A minibinder and its variants against a MerR-type protein

The target was an HTH merR-type domain-containing protein from Lactobacillaceae: MKIDAVAKQFNISTATIRYYEREGLLGPVKRVNSIRQFESTDLDRIDFILCVKECGMTLGQIKYFLAIYQKGDDTIGERLTILQDQLVQSEEKVKQLKRSMQHLKTKIEDVKQLQVK

The starting design was a 67-residue minibinder: SLAEFLKTQKEYAGQALALLKAPEVDRDGISRLIAAMRELLAENPGGDPGGRESLHTYIRALSERAS

Folding the sequences together gives this model.
């Protein structure tokens, strides 16, 4: 599959795909006559990168995860810990947002009291 | 390095998860882990921001568990 078709399938730019290859998140993509040819393993990797990025993993965290993934099944426990850690961070952000919303609701009520005589 | 910071951060996160899941509070284990996490943050002011945020989250959660 060529880069334009990959970009369309994942709804990302060709620049983003080249960036992932350049940063080592996507392994060297095979070239046929100097044209990138994406295989199913490349597509699975792009899907994974997009999924964990949406979950809030930083580029550094994604690089680290992929590096230990490449070492094989001996790292399953470590990879599980990384994902569980990311879930905890996401849950904490939800709690913080809920607290901010409650402060805002209180502030809205305070201002409304100034309008009422 | 970035990789070394994230390796140690991951190890500490795993220990924190285990301590938070444990049915009994291990106050000495919690105290030692919080100290280790604070030292790692101090040694890595330019460390990966996601890894640093994770350490701060666990310090708060472990402190609450031990209180």
């Amino acid at each position: 599959m060529k880069i334009d078709a990959v970009a369309k399938q994942f709804n990302i730019s060709t620049a983003t795909i080249r960036y992932y290859e350049r940063e080592g998140l996507l392994g060297p993509v095979k070239r046929v006559n100097s044209i990138r040819q994406f295989e199913s393993t490349d597509l699975d990797r792009i899907d994974f990168i997009l999924c964990v990025k949406e979950c809030g993993m930083t580029l550094g965290q994604i690089k680290y995860f992929l590096a230990i993934y490449q070492k094989g099944d001996d790292t399953i426990g470590e990879r599980l810990t990384i994902l569980q850690d990311q879930l905890v961070q996401s849950e904490e952000k939800v709690k913080q947002l809920k607290r901010s919303m409650q402060h805002l609701k209180t502030k809205i009520e305070d201002v409304k009291q100034l309008q009422v005589k | 390095s970035l990789a070394e910071f994230l390796k140690t951060q991951k190890e500490y996160a795993g220990q924190a998860l285990a301590l938070l899941k444990a049915p009994e509070v291990d106050r000495d284990g919690i105290s030692r882990l919080i100290a280790a996490m604070r030292e790692l943050l101090a040694e890595n002011p330019g460390g990966d921001p996601g890894g640093r945020e994770s350490l701060h989250t666990y310090i708060r959660a472990l402190s609450e568990r031990a209180s």

The site comprised the target's loop residue Thr58, a helical patch formed by Gly60, Gln61 and Tyr64, and a helical face running from Glu78 through Asp85 to Glu92. The binder met it with helix 1, helix 3 and a loop. Nothing was measured at the bench; all structures and outcomes came from computation. Each candidate was made from, and compared with, the best design so far, called the parent sequence.

As a result of alanine in place of Leu6, in the binder's helix 1, predicted affinity decreased. The leucine had rested against the target's Gly60, Gln61 and Tyr64, whereas the candidate could not be placed on the target reliably. A methyl group was probably too short to cover that patch.

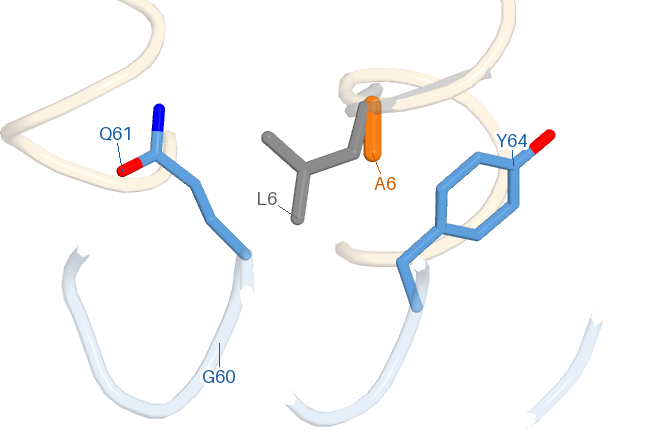
Alanine (orange) in place of binder Leu6 (gray), with target Gly60, Gln61 and Tyr64 (blue). The close-ups each come from a single predicted structure, whose polar contacts are dashed; the text goes by what most predictions agree on, which may be fewer bonds.

With asparagine in place of Tyr58, in helix 3, the binder was predicted to underperform the parent sequence. The tyrosine had hydrogen-bonded to the target's Asp85 while lying against both Asp85 and Val88. The candidate's binding geometry was uncertain. Asparagine can also donate a hydrogen bond, but it presumably lacked the reach and the broad surface of the ring.

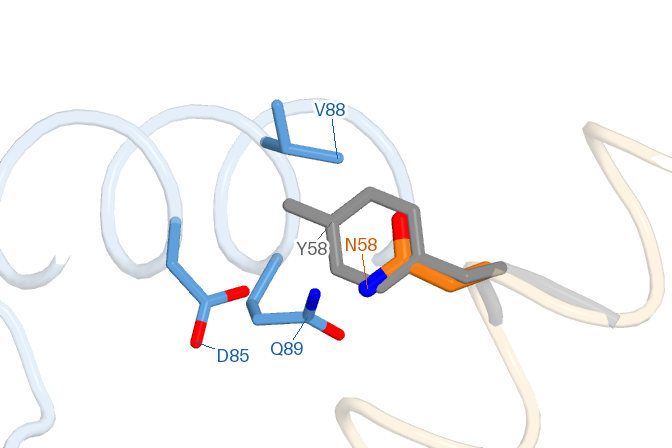
Asparagine in place of binder Tyr58, laid onto the parent's pose, with target Asp85, Val88 and Gln89.

Provided histidine stood in place of Ala13, in helix 1, the binder's hold on the target was expected to loosen. The small alanine had sat directly against the target's Asp85. No dependable complex emerged with histidine, whose ring may have been too large for so close an approach.

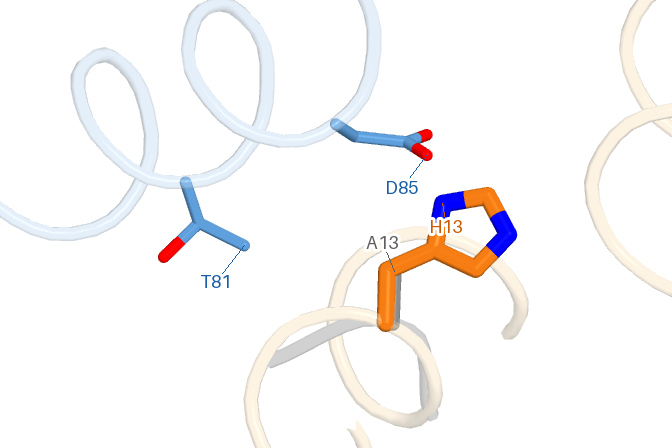
Histidine in place of binder Ala13, laid onto the parent's pose, with target Thr81 and Asp85.

As for glutamine in place of Glu53 together with arginine in place of Ser54, both in helix 3, modelled binding suffered. The glutamate had only grazed the target's Gln89 and Lys93, while the serine had hydrogen-bonded to target Asp85 and leaned on Gln89. The new contacts could not be established. Arginine might seem a natural partner for an aspartate, yet its bulk may have crowded the site, although the effects of the two mutations could not be separated.

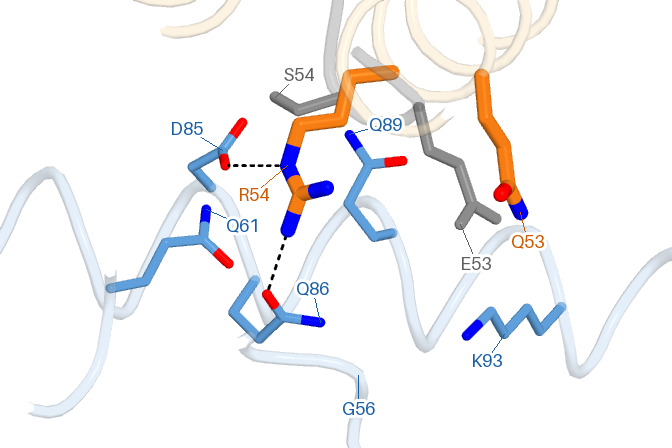
Glutamine and arginine in place of binder Glu53 and Ser54, with target Asp85, Gln86, Gln89 and Lys93.

As a result of tyrosine in place of the binder's Ser54, computed affinity fell. Tyrosine retained a hydroxyl, the group that suited serine to the target's Asp85, but carried it much farther from the backbone. The candidate had no convincing bound arrangement, and size was again a plausible cause.

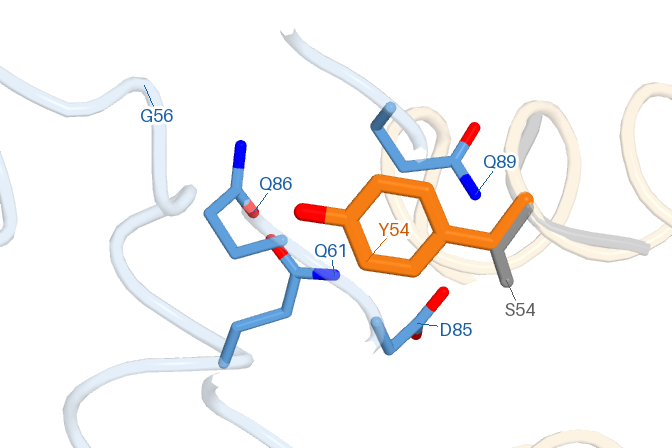
Tyrosine in place of binder Ser54, laid onto the parent's pose, with target Gln61, Asp85 and Gln89.

With asparagine in place of Glu53, the binder appeared in the prediction to outbind the parent sequence. Glutamate had brushed the target's Gln89 and Lys93, and asparagine brushed only Gln89, so the contacts did not explain the gain. Removing a negative charge near an acidic target face may have helped. This candidate became the parent sequence.

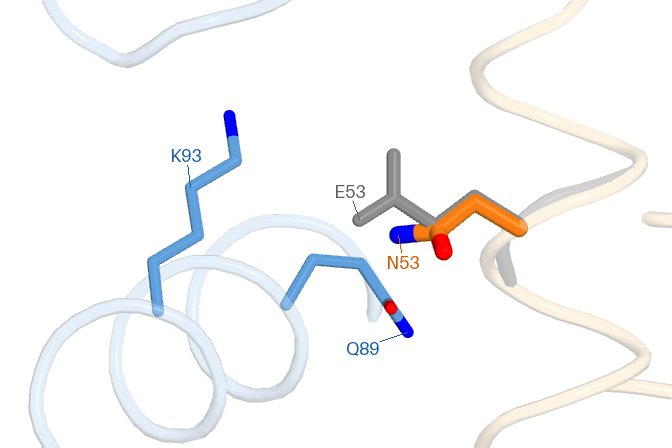
Asparagine in place of binder Glu53, with target Gln89 and Lys93.

When tyrosine stood in place of Lys10, in helix 1, the binder's hold was predicted to loosen greatly. The lysine had lain along the target's Glu78, Thr81 and Ile82 and formed a salt bridge with Glu78. The candidate could not be positioned with confidence. A neutral ring cannot supply that charge pairing, which probably mattered in this sequence.

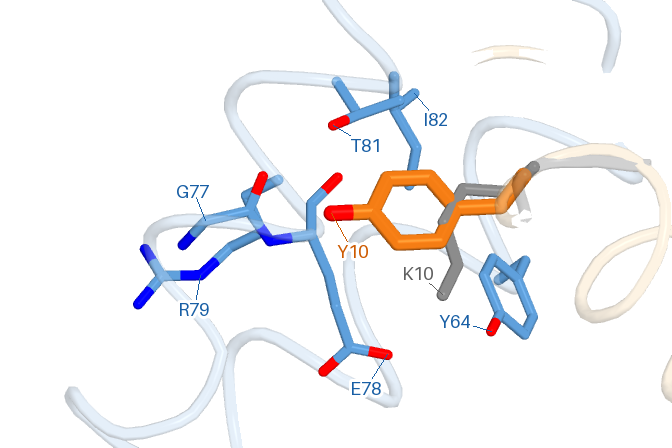
Tyrosine in place of binder Lys10, laid onto the parent's pose, with target Glu78, Thr81 and Ile82.

In the case of leucine in place of Gly14, in helix 1, and glutamate in place of Asp48, in the binder's loop, predicted binding suffered badly. The glycine had scarcely reached the target's Thr81, while the aspartate had nestled against target Thr58 and hydrogen-bonded to it. No trustworthy structure resulted. Leucine may have crowded the helix, or the longer glutamate may have overshot its partner; either or both could have been responsible.

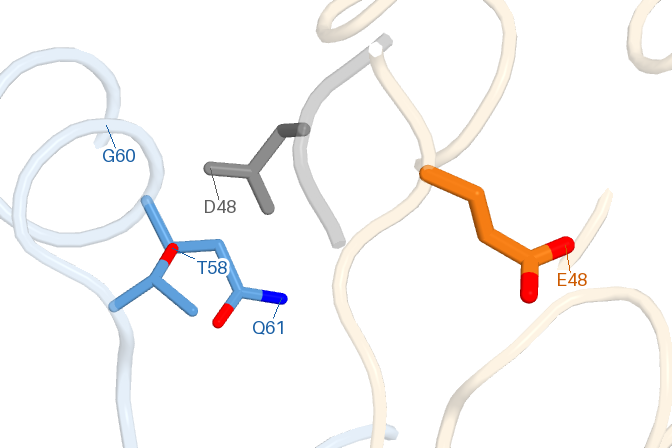
Glutamate in place of binder Asp48, laid onto the parent's pose, with target Thr58, Gly60 and Gln61.

As a result of alanine in place of Leu6 and glutamate in place of Lys10, the binder's computed affinity dropped sharply. Its placement was unresolved. The first mutation, already unfavorable alone, shortened the side chain covering the target's Gly60, Gln61 and Tyr64. The second put an acid where lysine had paired with target Glu78, plausibly adding repulsion to the lost packing.

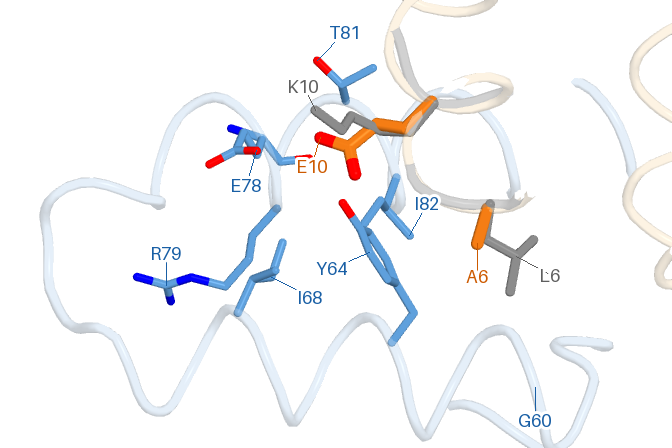
Alanine and glutamate in place of binder Leu6 and Lys10, laid onto the parent's pose, with target Gly60, Tyr64, Glu78 and Ile82.

With methionine in place of Leu17, in helix 1, the binder was predicted to outbind the parent sequence by a wide margin. Leucine had only skimmed the target's Thr81, Gln84, Asp85 and Val88, whereas methionine settled against Gln84, Asp85 and Val88. Both side chains are hydrophobic, but the longer, unbranched methionine could apparently follow a surface that leucine hardly reached. Met17 joined Asn53 in the parent sequence.

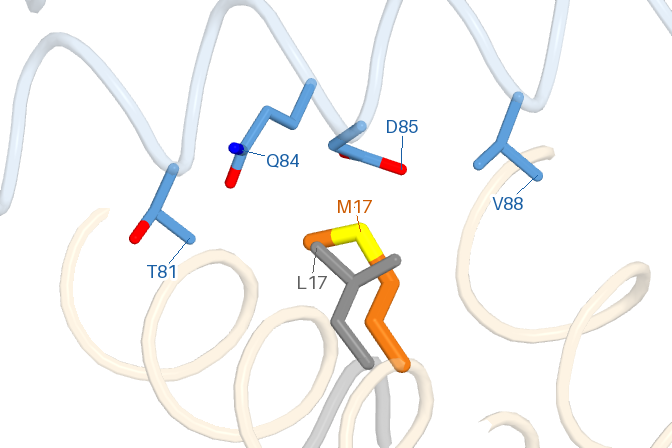
Methionine in place of binder Leu17, with target Thr81, Gln84, Asp85 and Val88.

Provided aspartate stood in place of Met17 and threonine in place of Gly51, the binder's hold was expected to loosen severely. The glycine, in helix 3, had made only glancing contact with the target's Gln61, and neither new side chain could be located reliably. Aspartate probably gave up the methionine's packing and brought a like charge close to target Asp85, though the threonine may also have contributed.

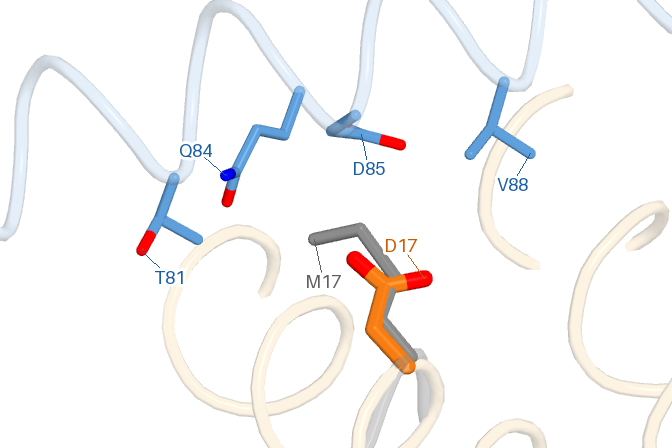
Aspartate in place of binder Met17, laid onto the parent's pose, with target Gln84, Asp85 and Val88.

As for tyrosine in place of Lys10, now in a binder carrying Met17, modelled binding again suffered heavily. Once more no credible complex emerged. The added packing at position 17 seemingly could not offset the loss of the lysine and its salt bridge to the target's Glu78.

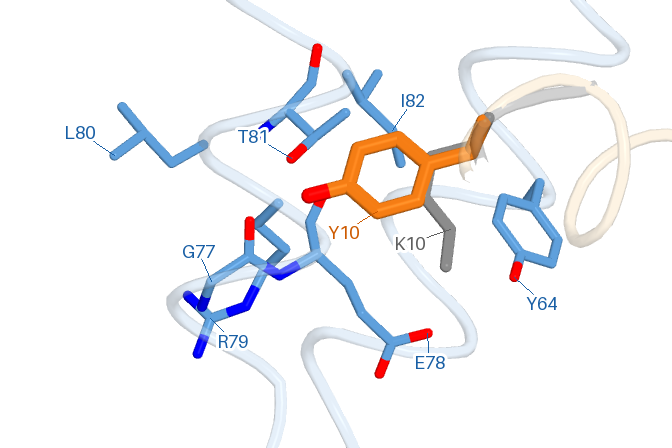
Tyrosine in place of binder Lys10, laid onto the parent's pose, with target Tyr64, Glu78, Thr81 and Ile82.

As a result of tryptophan in place of Leu6 and serine in place of Asn53, the binder's predicted affinity decreased steeply. The leucine had fitted against the target's Gln61 and Tyr64, and the asparagine had lightly touched target Gln89. The candidate's own contacts remained uncertain. An oversized ring at position 6 was a reasonable suspect, but neither mutation was examined alone.

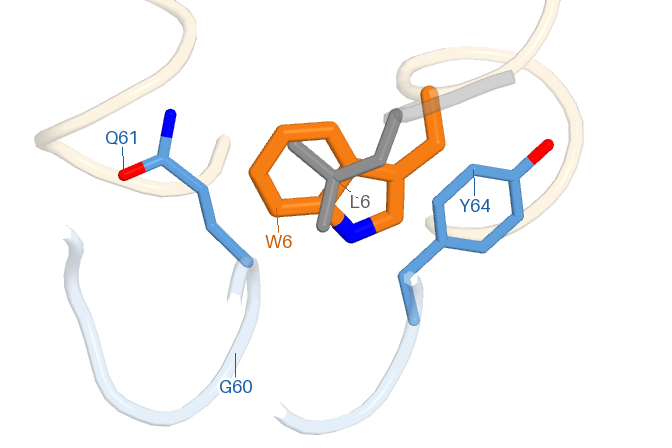
Tryptophan in place of binder Leu6, with target Gly60, Gln61 and Tyr64.

With tyrosine in place of Lys10 and leucine in place of Ala61, the binder appeared in the model to outbind the parent sequence, and both mutations were carried forward. Tyrosine gave up the salt bridge to the target's Glu78, instead hydrogen-bonding to target Gln61 and lying against Tyr64, Ile82 and Asp85. In helix 3, leucine reached target Glu92, where alanine had made no steady contact. The binder's Arg60 also regained a salt bridge to that glutamate, seen in the starting design. Meanwhile, binder Gln9 lost its hydrogen bond to target Asp85, and binder Ser54 its packing against target Gln89.

Only Leu61 distinguished this candidate from the one that had added Tyr10 to the Met17 design, so the leucine made the difference when tyrosine was present. It may have steadied helix 3 enough for the ring to find new partners. Whether it would have helped alongside Lys10 remained unknown.

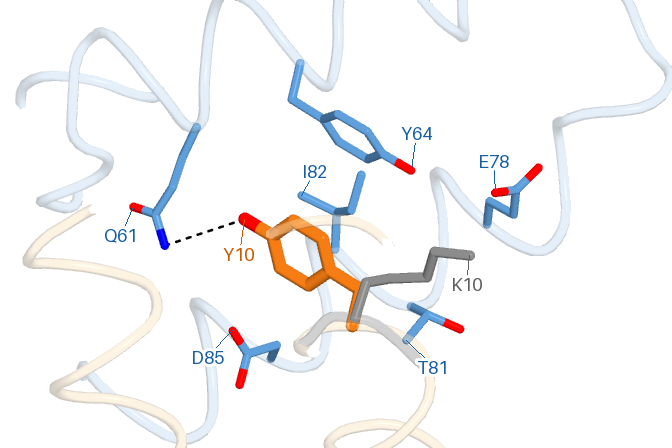
Tyrosine in place of binder Lys10, with target Gln61, Tyr64, Glu78, Ile82 and Asp85.

When lysine stood in place of Ser54, the binder's hold was predicted to loosen greatly. Serine had hydrogen-bonded to the target's Asp85 and Gln89. Lysine pressed against both, formed a salt bridge with Asp85 and hydrogen-bonded to target Gln86. Elsewhere, target Gln61 gained a hydrogen bond with binder Asp48 and lost the one with binder Tyr10. These contacts did not readily explain so large a decline. Like arginine and tyrosine before it, lysine may simply have needed more room than this position offered.

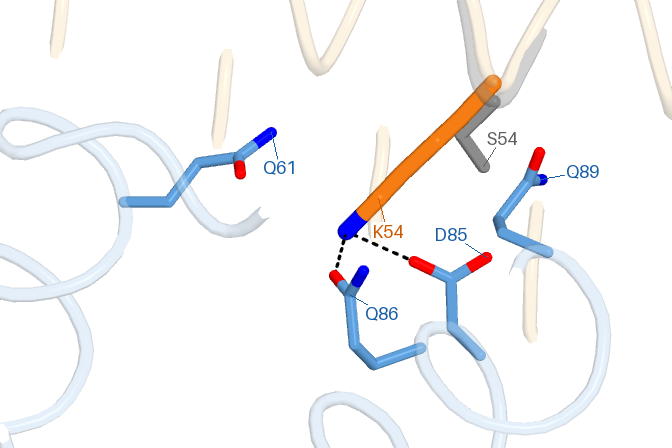
Lysine in place of binder Ser54, with target Gln61, Asp85, Gln86 and Gln89.

On the matter of phenylalanine in place of the binder's Tyr58, computed binding was essentially unaffected, and the parent sequence was kept. The ring stayed against the target's Val88 but lost its hydrogen bond and packing with Asp85. Binder Gln9 recovered its hydrogen bond to that aspartate, perhaps in compensation, while binder Ser54 lost its bond to target Gln89. Set beside the earlier asparagine candidate, this suggested that the ring mattered more than the hydroxyl.

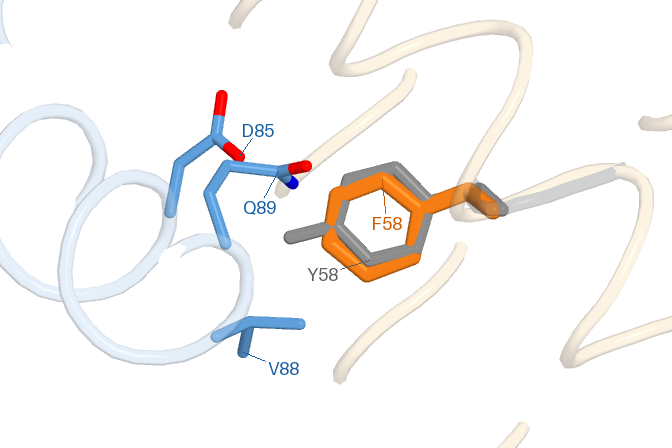
Phenylalanine in place of binder Tyr58, with target Asp85, Val88 and Gln89.

As a result of isoleucine in place of Arg60, in the binder's helix 3, predicted affinity fell sharply. Arginine had formed a salt bridge with the target's Glu92, which a short, uncharged side chain could not reproduce. The candidate had no reliable placement, suggesting that this charge pair helped anchor that end of the interface.

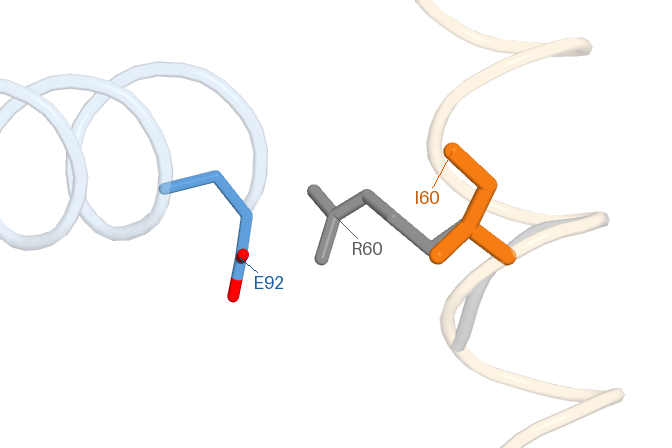
Isoleucine in place of binder Arg60, laid onto the parent's pose, with target Glu92.

The best design overall carried Tyr10, Met17, Asn53 and Leu61. Its interface was modelled with confidence, and it was predicted to bind far better than the starting design.

Its sequence was: SLAEFLKTQYEYAGQAMALLKAPEVDRDGISRLIAAMRELLAENPGGDPGGRNSLHTYIRLLSERAS

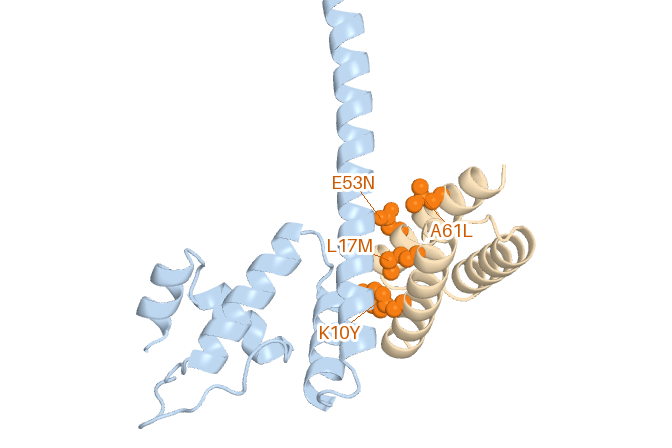
The whole final complex, with the target pale blue, the binder pale orange and the side chains that differ from the start as orange spheres.

Taken together, the predictions favored a binder that surrounded the target's Asp85 with close packing and neutral hydrogen-bond donors. On the binder's helix 1, they preferred a medium-sized hydrophobic residue at position 6, a small one at 13, and the long, flexible methionine at 17. Position 10 was served by lysine paired with target Glu78, or by tyrosine when the binder also carried Leu61. In the binder's loop, Asp48 remained the partner of target Thr58.

On the binder's helix 3, the predictions favored neutral asparagine over glutamate at 53, a small hydrogen-bonding serine at 54 and an aromatic ring at 58, with a positive charge at 60 and, alongside Tyr10, leucine at 61 to meet target Glu92. Binder Thr57 also engaged target Gln89 and Glu92 but was never varied. The changes to avoid, by these predictions, were added bulk at binder positions 13 and 54, much smaller side chains at 6 and 58, tyrosine at 10 without Leu61, and loss of the charge at 60. Acids at 10 and 17 and tryptophan at 6 also looked unfavorable, though each appeared only alongside another mutation.